Mutating a minibinder against the endoribonuclease YbeY

The target was YbeY, a bacterial endoribonuclease involved in ribosomal RNA maturation. The site was a stretch of beta strands with neighbouring helices and loops, rich in acidic and other polar side chains.

Target sequence: MTLWKKSTRLLANKIRHNSLNINLEVNNKTQSPLADDFFVLVAEKTIAAAGYEFLQDKEISISVALVSEEEMQKLNNEYRQKDSTTDVLSFCEYESMKELKNVSEPEIFLGELILCYDDISKYAKEKQIELQGEVVNVTSHGVLHLLGFEHGDKMFALQDQVVNKI

Starting minibinder, 82 residues: MSEFGGLSPKEFVYLARGLVRMAKRARRKGERPNLNFPPAGFTPEEAEAAIAKMRSMPPEEKEALAARYNVDDLLRQIAELL

Modelled complex:
Amino acid sequence: MTLWKKSTRLLANKIRHNSLNINLEVNNKTQSPLADDFFVLVAEKTIAAAGYEFLQDKEISISVALVSEEEMQKLNNEYRQKDSTTDVLSFCEYESMKELKNVSEPEIFLGELILCYDDISKYAKEKQIELQGEVVNVTSHGVLHLLGFEHGDKMFALQDQVVNKI
Amino acid sequence: MSEFGGLSPKEFVYLARGLVRMAKRARRKGERPNLNFPPAGFTPEEAEAAIAKMRSMPPEEKEALAARYNVDDLLRQIAELL
């Protein structure tokens, strides 16, 4: 019984070793100590959890900017007509998974995530949750938007899955 | 190599890639890129300085950046923005 499940698990592990090719670059304008590799790992786990096999054949690019509260307030006002800051803004290159599947090039730029590290830090402190876990949650949320997900139970379940694996 | 308008080489390459992507999006829509809204974390002045630097960059410096950051095609594409 457990042997059959172990064999199924081993096959799943071999499929996972056909890993995603992710080029993620970070522009950190904040005091965040998080290295670029942290965001690469979050993006990799998020895209893998989404489970789209055609992405395994692509070189996937994502840009991440960590910005100040002042810059985020400006961006949020400019693009969403809000005078407040927010934890993340996602600028999607494609509006849907259908559009992504139509990309014939071997390279796909998903878009840019803009993170307000100070807002994430404040929220984590207020809710008494681990800061790196909240950064994972917010980053994976942004990556799912870049893939064309909308708010809903599936999206939130995938975010929770990623947070629990990191 | 000594001066990227106050930007580190990593910051400069990030900005350059962002500017090229803006230009590609604008071209797909039949538009020109709006440099008053540069990539997040940069000013319009920094974007203009980066474009000028990329256009004037000596071949030796281009080769060094290309070797480290894979920017050869970006420099050609920036020239097309203007």

All structures and effects on binding described here were computed, not measured, and may be mistaken.

In the starting model, the binder's first helix laid Tyr14 and Arg21 against the target's strands and formed salt bridges through Lys10, Glu11, Arg17, Arg25 and Arg28. A binder loop added packing through Phe37, Ala40 and Phe42. Each variant was made from, and compared with, the incumbent, meaning the best design up to that point.

R55K, in the binder's second helix, performed on a par with the starting design in silico and was not kept. Neither arginine nor lysine made a lasting contact with the target, so this swap of one positive side chain for another probably had little to disturb.

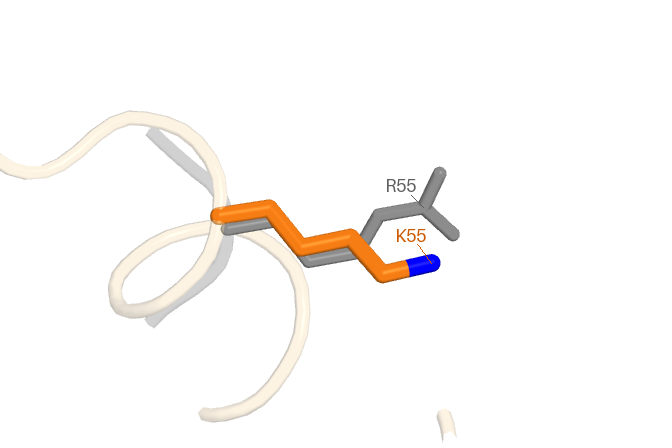
R55K, with the old side chain in gray and the new in orange; target residues, blue in these close-ups, are too distant to appear here. Each close-up shows one of several predicted models, with close polar atoms joined by dashes; a bond that most other predictions lack is treated as absent in the text.

K10E, in the first helix, underperformed the incumbent in silico. Binder Lys10 had formed a salt bridge with target Asp36, whereas the glutamate found no stable partner. Reversing the charge removed an attraction and may also have introduced repulsion between the two carboxylates.

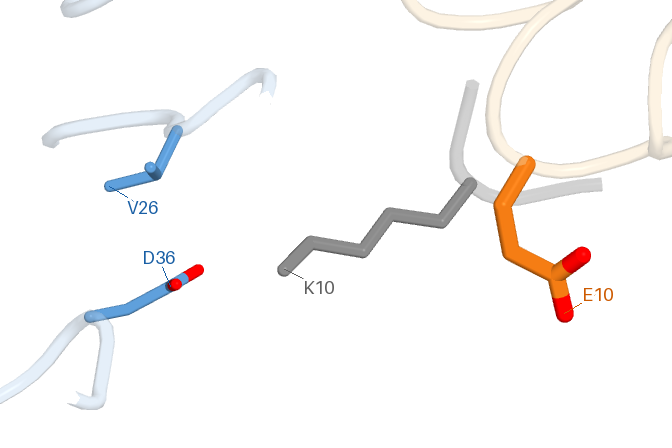
K10E beside target Val26 and Asp36.

Y14R underperformed by a wide margin in silico. Binder Tyr14 had rested against target Glu25, Val26, Asn27, Ser63 and Val64, with hydrogen bonds to the Val64 backbone and to Glu112. With arginine, the binder could not be placed reliably. A positive charge might seem suited to the nearby glutamates, but a flexible chain apparently could not replace a flat ring tipped with a hydroxyl.

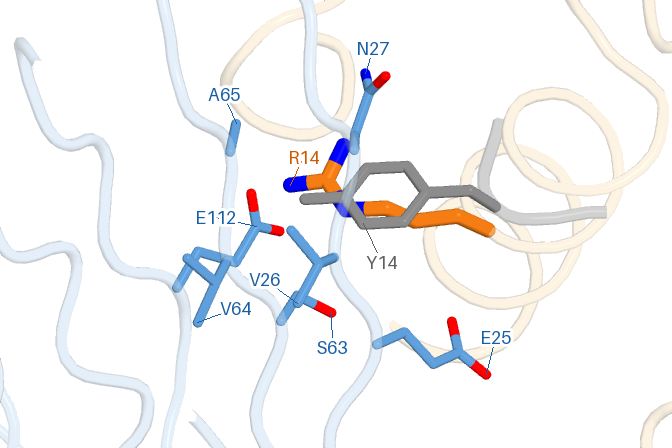
Y14R among target residues including Glu25, Asn27, Val64 and Glu112.

Y14H also underperformed in silico, though less severely. The histidine still lay against target Glu25, Val26 and Asn27 and hydrogen-bonded to Ser63, but the bonds to Val64 and Glu112 were gone. The binder shifted, gaining backbone hydrogen bonds from its loop while losing, among other contacts, the salt bridge from its Glu11 to target Lys29. The smaller ring seemed to preserve some of tyrosine's packing without matching its reach.

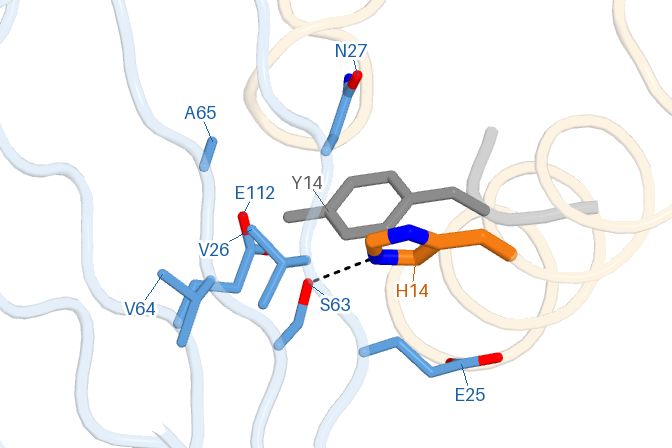
Y14H with nearby target residues, including Glu25, Ser63, Val64 and Glu112.

With E11Q, the variant was level with the incumbent in silico and was not adopted. The salt bridge from binder Glu11 to target Lys29 disappeared, and the glutamine only grazed target Asn27. Lys29 also lost its packing with binder Phe42 but gained a hydrogen bond to the backbone of binder Gly41. Either the bridge contributed little or the new bond made up for it.

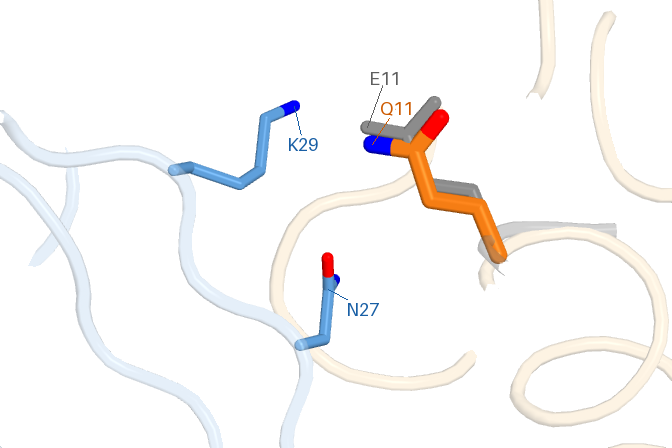
E11Q near target Asn27 and Lys29.

The combination of K10L, F37Y and F42H underperformed heavily in silico, and no dependable binding mode emerged. In the incumbent, binder Lys10 had paired with target Asp36, binder Phe37 had leaned on target Glu78, and binder Phe42 on target Asn27 and Lys29. Losing the charge pair while making both loop rings more polar could have had a cumulative cost, but the individual effects could not be separated.

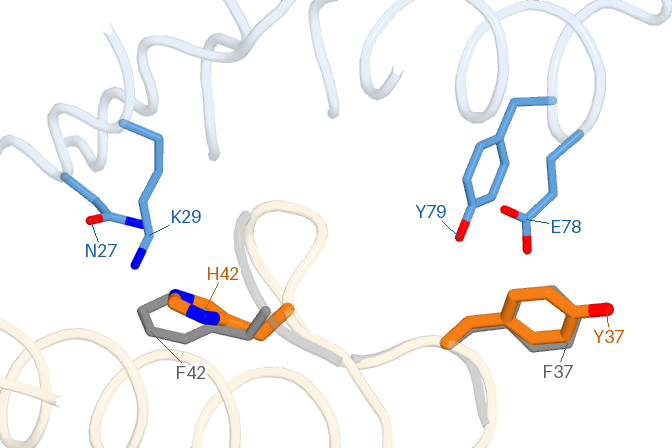
F37Y and F42H laid onto the earlier design's pose, with target Asn27, Lys29, Glu78 and Tyr79.

G41M, in the same loop, greatly underperformed the incumbent in silico. Binder Gly41 had only brushed target Asn27, Lys29, Val67 and Glu71, yet methionine left the complex without a trustworthy arrangement. There may have been no room for a long side chain, or the loop may have needed backbone angles that glycine adopts most easily. Light contact did not make this position free to change.

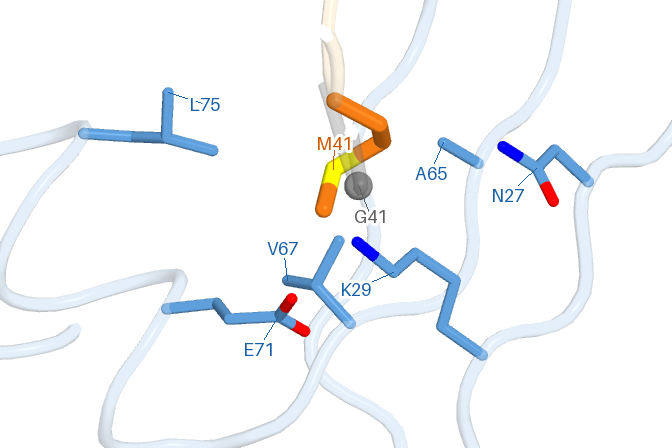
G41M surrounded by target Asn27, Lys29, Ala65, Val67, Glu71 and Leu75.

Next door, A40W underperformed in silico. Binder Ala40 had touched target Ile114, and the tryptophan extended that packing to target Leu75, Tyr79, Phe91 and Glu112, with hydrogen bonds to Glu112 and, through its backbone, to Asn27. However, binder Tyr14 traded its hydrogen bond with target Glu112 for one with Ser63, and binder Arg21 lost its own bond to that serine. The bulky ring may have cost more by rearranging the helix's contacts than it gained locally.

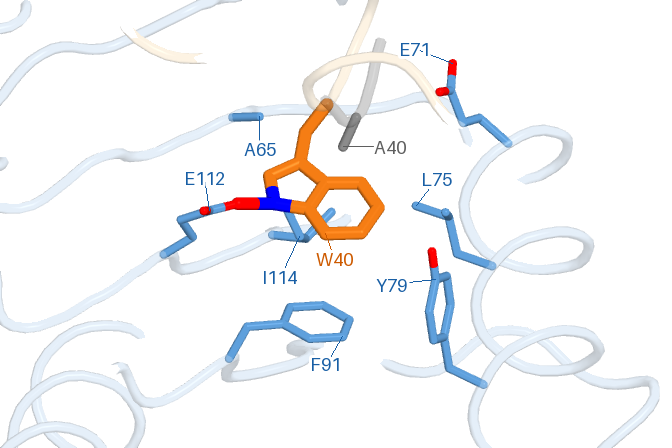
A40W with target residues including Leu75, Tyr79, Phe91, Glu112 and Ile114.

A variant carrying L7F, R17K and F42H underperformed the incumbent in silico. Binder Arg17 had both packed and formed a salt bridge with target Glu25, which the shorter lysine scarcely reached. Binder Phe7 made no lasting contact, and His42 replaced the old ring's packing with a hydrogen bond to target Asn27. The bond from binder Tyr14 to target Glu112 was among several further losses. The weakened Glu25 contact was a plausible cause, though no mutation was tested alone.

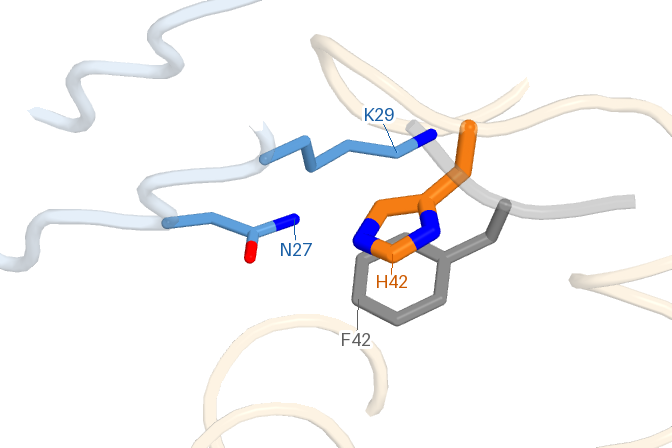
F42H next to target Asn27 and Lys29.

R21M, back on the first helix, underperformed sharply in silico. Binder Arg21 had hydrogen-bonded to target Ser63 and lain against target Phe109; with methionine, the binder's placement became uncertain. Methionine offers a long nonpolar chain for packing, so the result suggested that arginine's charged, hydrogen-bonding tip mattered on this acidic surface.

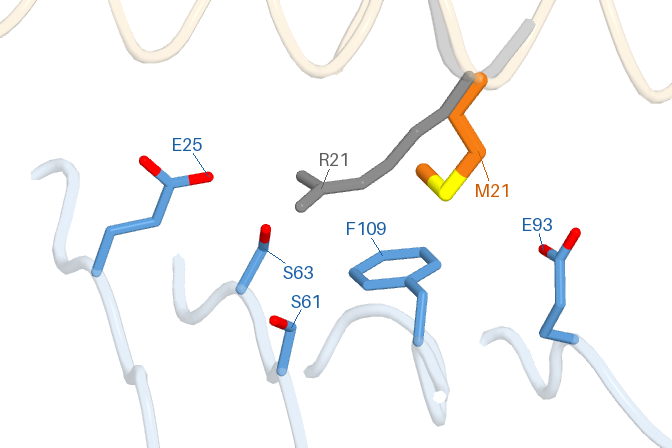
R21M laid onto the earlier design's pose, with target Glu25, Ser61, Ser63, Glu93 and Phe109.

Together, K10Y, E11R and R17M underperformed by a large margin in silico and gave no convincing model of the complex. The original binder residues had formed salt bridges with target Asp36, Lys29 and Glu25, respectively. The mutations removed those charge pairs and put a positive residue where a target lysine had been the partner. That probably spoiled the charge match along the helix, although no single mutation could be blamed.

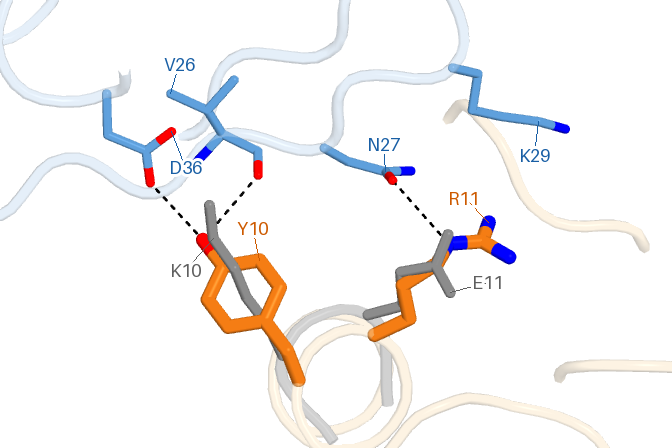
K10Y and E11R with target Val26, Asn27, Lys29 and Asp36.

K10A underperformed the incumbent in silico. The alanine made no steady contact, so the salt bridge to target Asp36 was lost. Elsewhere, the backbone of binder Gly41 gained a hydrogen bond to target Glu71, and binder Phe42 came away from target Lys29. Since a neutral residue fell short as the acidic one had, the lysine's own interaction appeared to be valuable, beyond any repulsion in K10E.

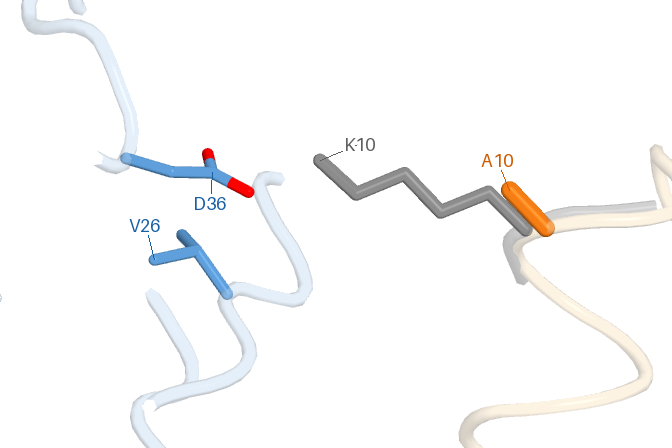
K10A beside target Val26 and Asp36.

The variant combining R28E, G41P and F42Y strongly underperformed in silico and could not be positioned with confidence. Binder Arg28 had been paired with target Glu93, which a glutamate would be expected to repel. In the binder loop, proline restricted a formerly flexible backbone, and tyrosine added a hydroxyl to the ring that had met target Asn27 and Lys29. Any of these could have contributed.

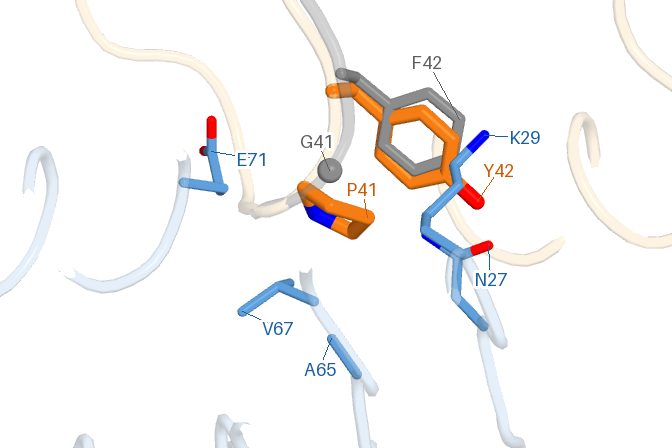
G41P and F42Y laid onto the earlier design's pose, with target Asn27, Lys29, Ala65, Val67 and Glu71.

L7Q made no appreciable difference in silico and was set aside. Binder Leu7, in the loop before the first helix, had only skimmed target Lys29, and the glutamine had no regular partner. As with E11Q, Lys29 exchanged packing with binder Phe42 for a backbone hydrogen bond from binder Gly41. Position 7 seemed peripheral to the interface.

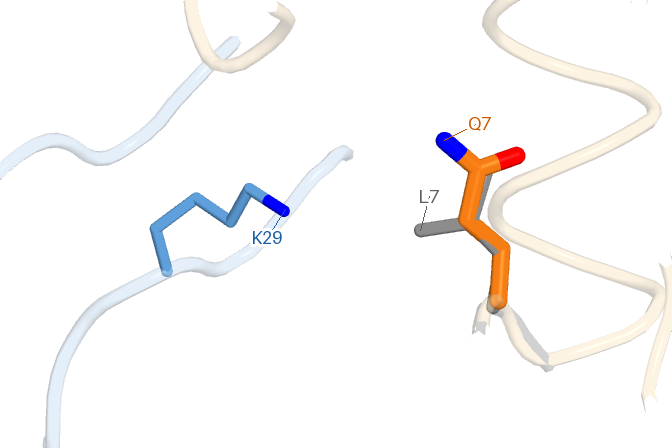
L7Q near target Lys29.

R25Q underperformed in silico against the incumbent, which was still the starting design. Binder Arg25 had rested on target Glu93 and formed a salt bridge with it, while the glutamine made only glancing contact. A shorter, neutral side chain apparently could not hold this acidic target loop as well, despite being polar.

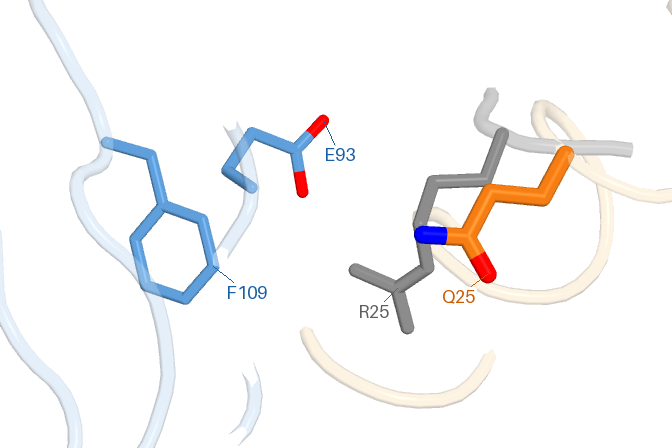
R25Q with target Glu93 and Phe109.

G18L outperformed the starting design in silico and became the incumbent. Binder Gly18, in the first helix, had made no steady contact, and the leucine only lightly touched target Ser63, Phe109 and Glu112. The pose shifted, however. Binder Arg21 left target Ser63 for a hydrogen bond with Ser61 and a salt bridge with Glu107, and binder Tyr14 gained a hydrogen bond to the backbone of target Ala65. Binder Glu11 lost its bridge to target Lys29, and binder Phe37 its packing on target Glu78. The benefit may have come from this reseating, or from a steadier helix, since leucine favors helical structure far more than glycine does.

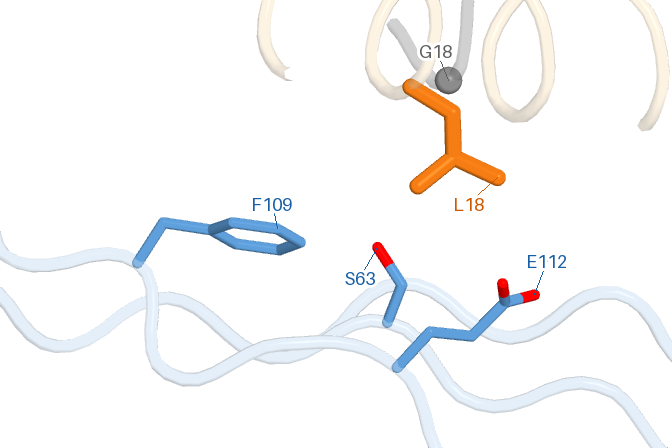
G18L facing target Ser63, Phe109 and Glu112.

Added on top of G18L, the mutations E11Q, A40P and Y69F outperformed the incumbent in silico and were all kept. The contacts at these positions did not explain the gain. Binder residue 11 grazed target Asn27 and Lys29 before and after, and residue 69 never engaged the target. Binder Pro40 sat against target Tyr79 and Phe91, as the alanine already had in the G18L design. Proline may have stiffened the loop in a useful shape, but it was not tested alone, and E11Q had been neutral in a different background.

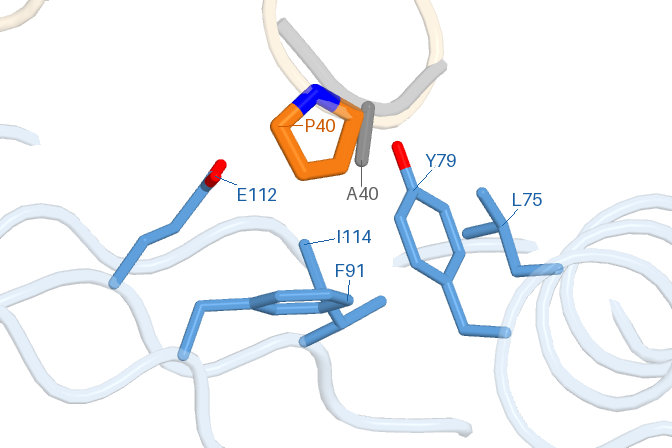
A40P with target Leu75, Tyr79, Phe91, Glu112 and Ile114.

That variant, carrying E11Q, G18L, A40P and Y69F, was the best overall. It far outperformed the starting design in silico, and its interface was predicted with confidence.

Final sequence: MSEFGGLSPKQFVYLARLLVRMAKRARRKGERPNLNFPPPGFTPEEAEAAIAKMRSMPPEEKEALAARFNVDDLLRQIAELL

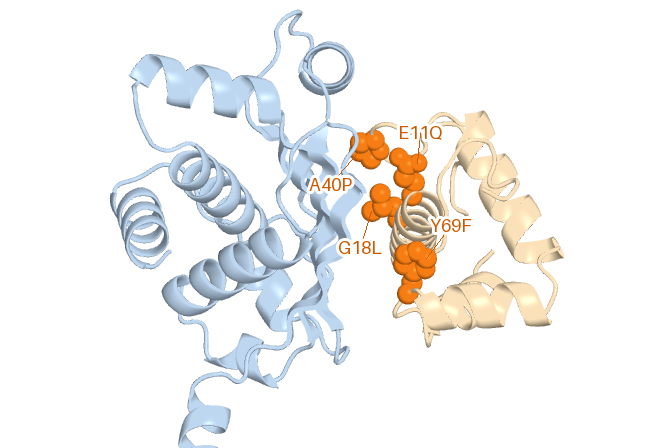
The final complex, with the target in pale blue, the binder in pale orange and side chains that differ from the start as orange spheres.

Against this target, the predictions favored a helix presenting a tyrosine within a row of long, positive side chains. Binder Tyr14 covered the strands and hydrogen-bonded to the target's Val64 backbone and Glu112, and neither histidine nor arginine could stand in for it. Binder Lys10 paired with target Asp36, Arg17 with target Glu25, and both Arg25 and Arg28 with target Glu93, while binder Arg21 engaged target Ser61, Glu107 and Phe109. Single mutations supported keeping the positive residues at positions 10, 21 and 25; the case for 17 and 28 rested on contacts and combined mutations.

The predictions also favored leucine over glycine at binder position 18, a compact residue at 40 against target Tyr79 and Phe91, and glycine at 41, whose backbone could bond to target Lys29. Binder positions 7 and 11 tolerated glutamine, and 55 tolerated lysine. The changes to avoid, by these predictions, were neutralizing or reversing the helix's positive charges, replacing its tyrosine, and putting bulky side chains at loop positions 40 or 41, even where the bulk added contacts.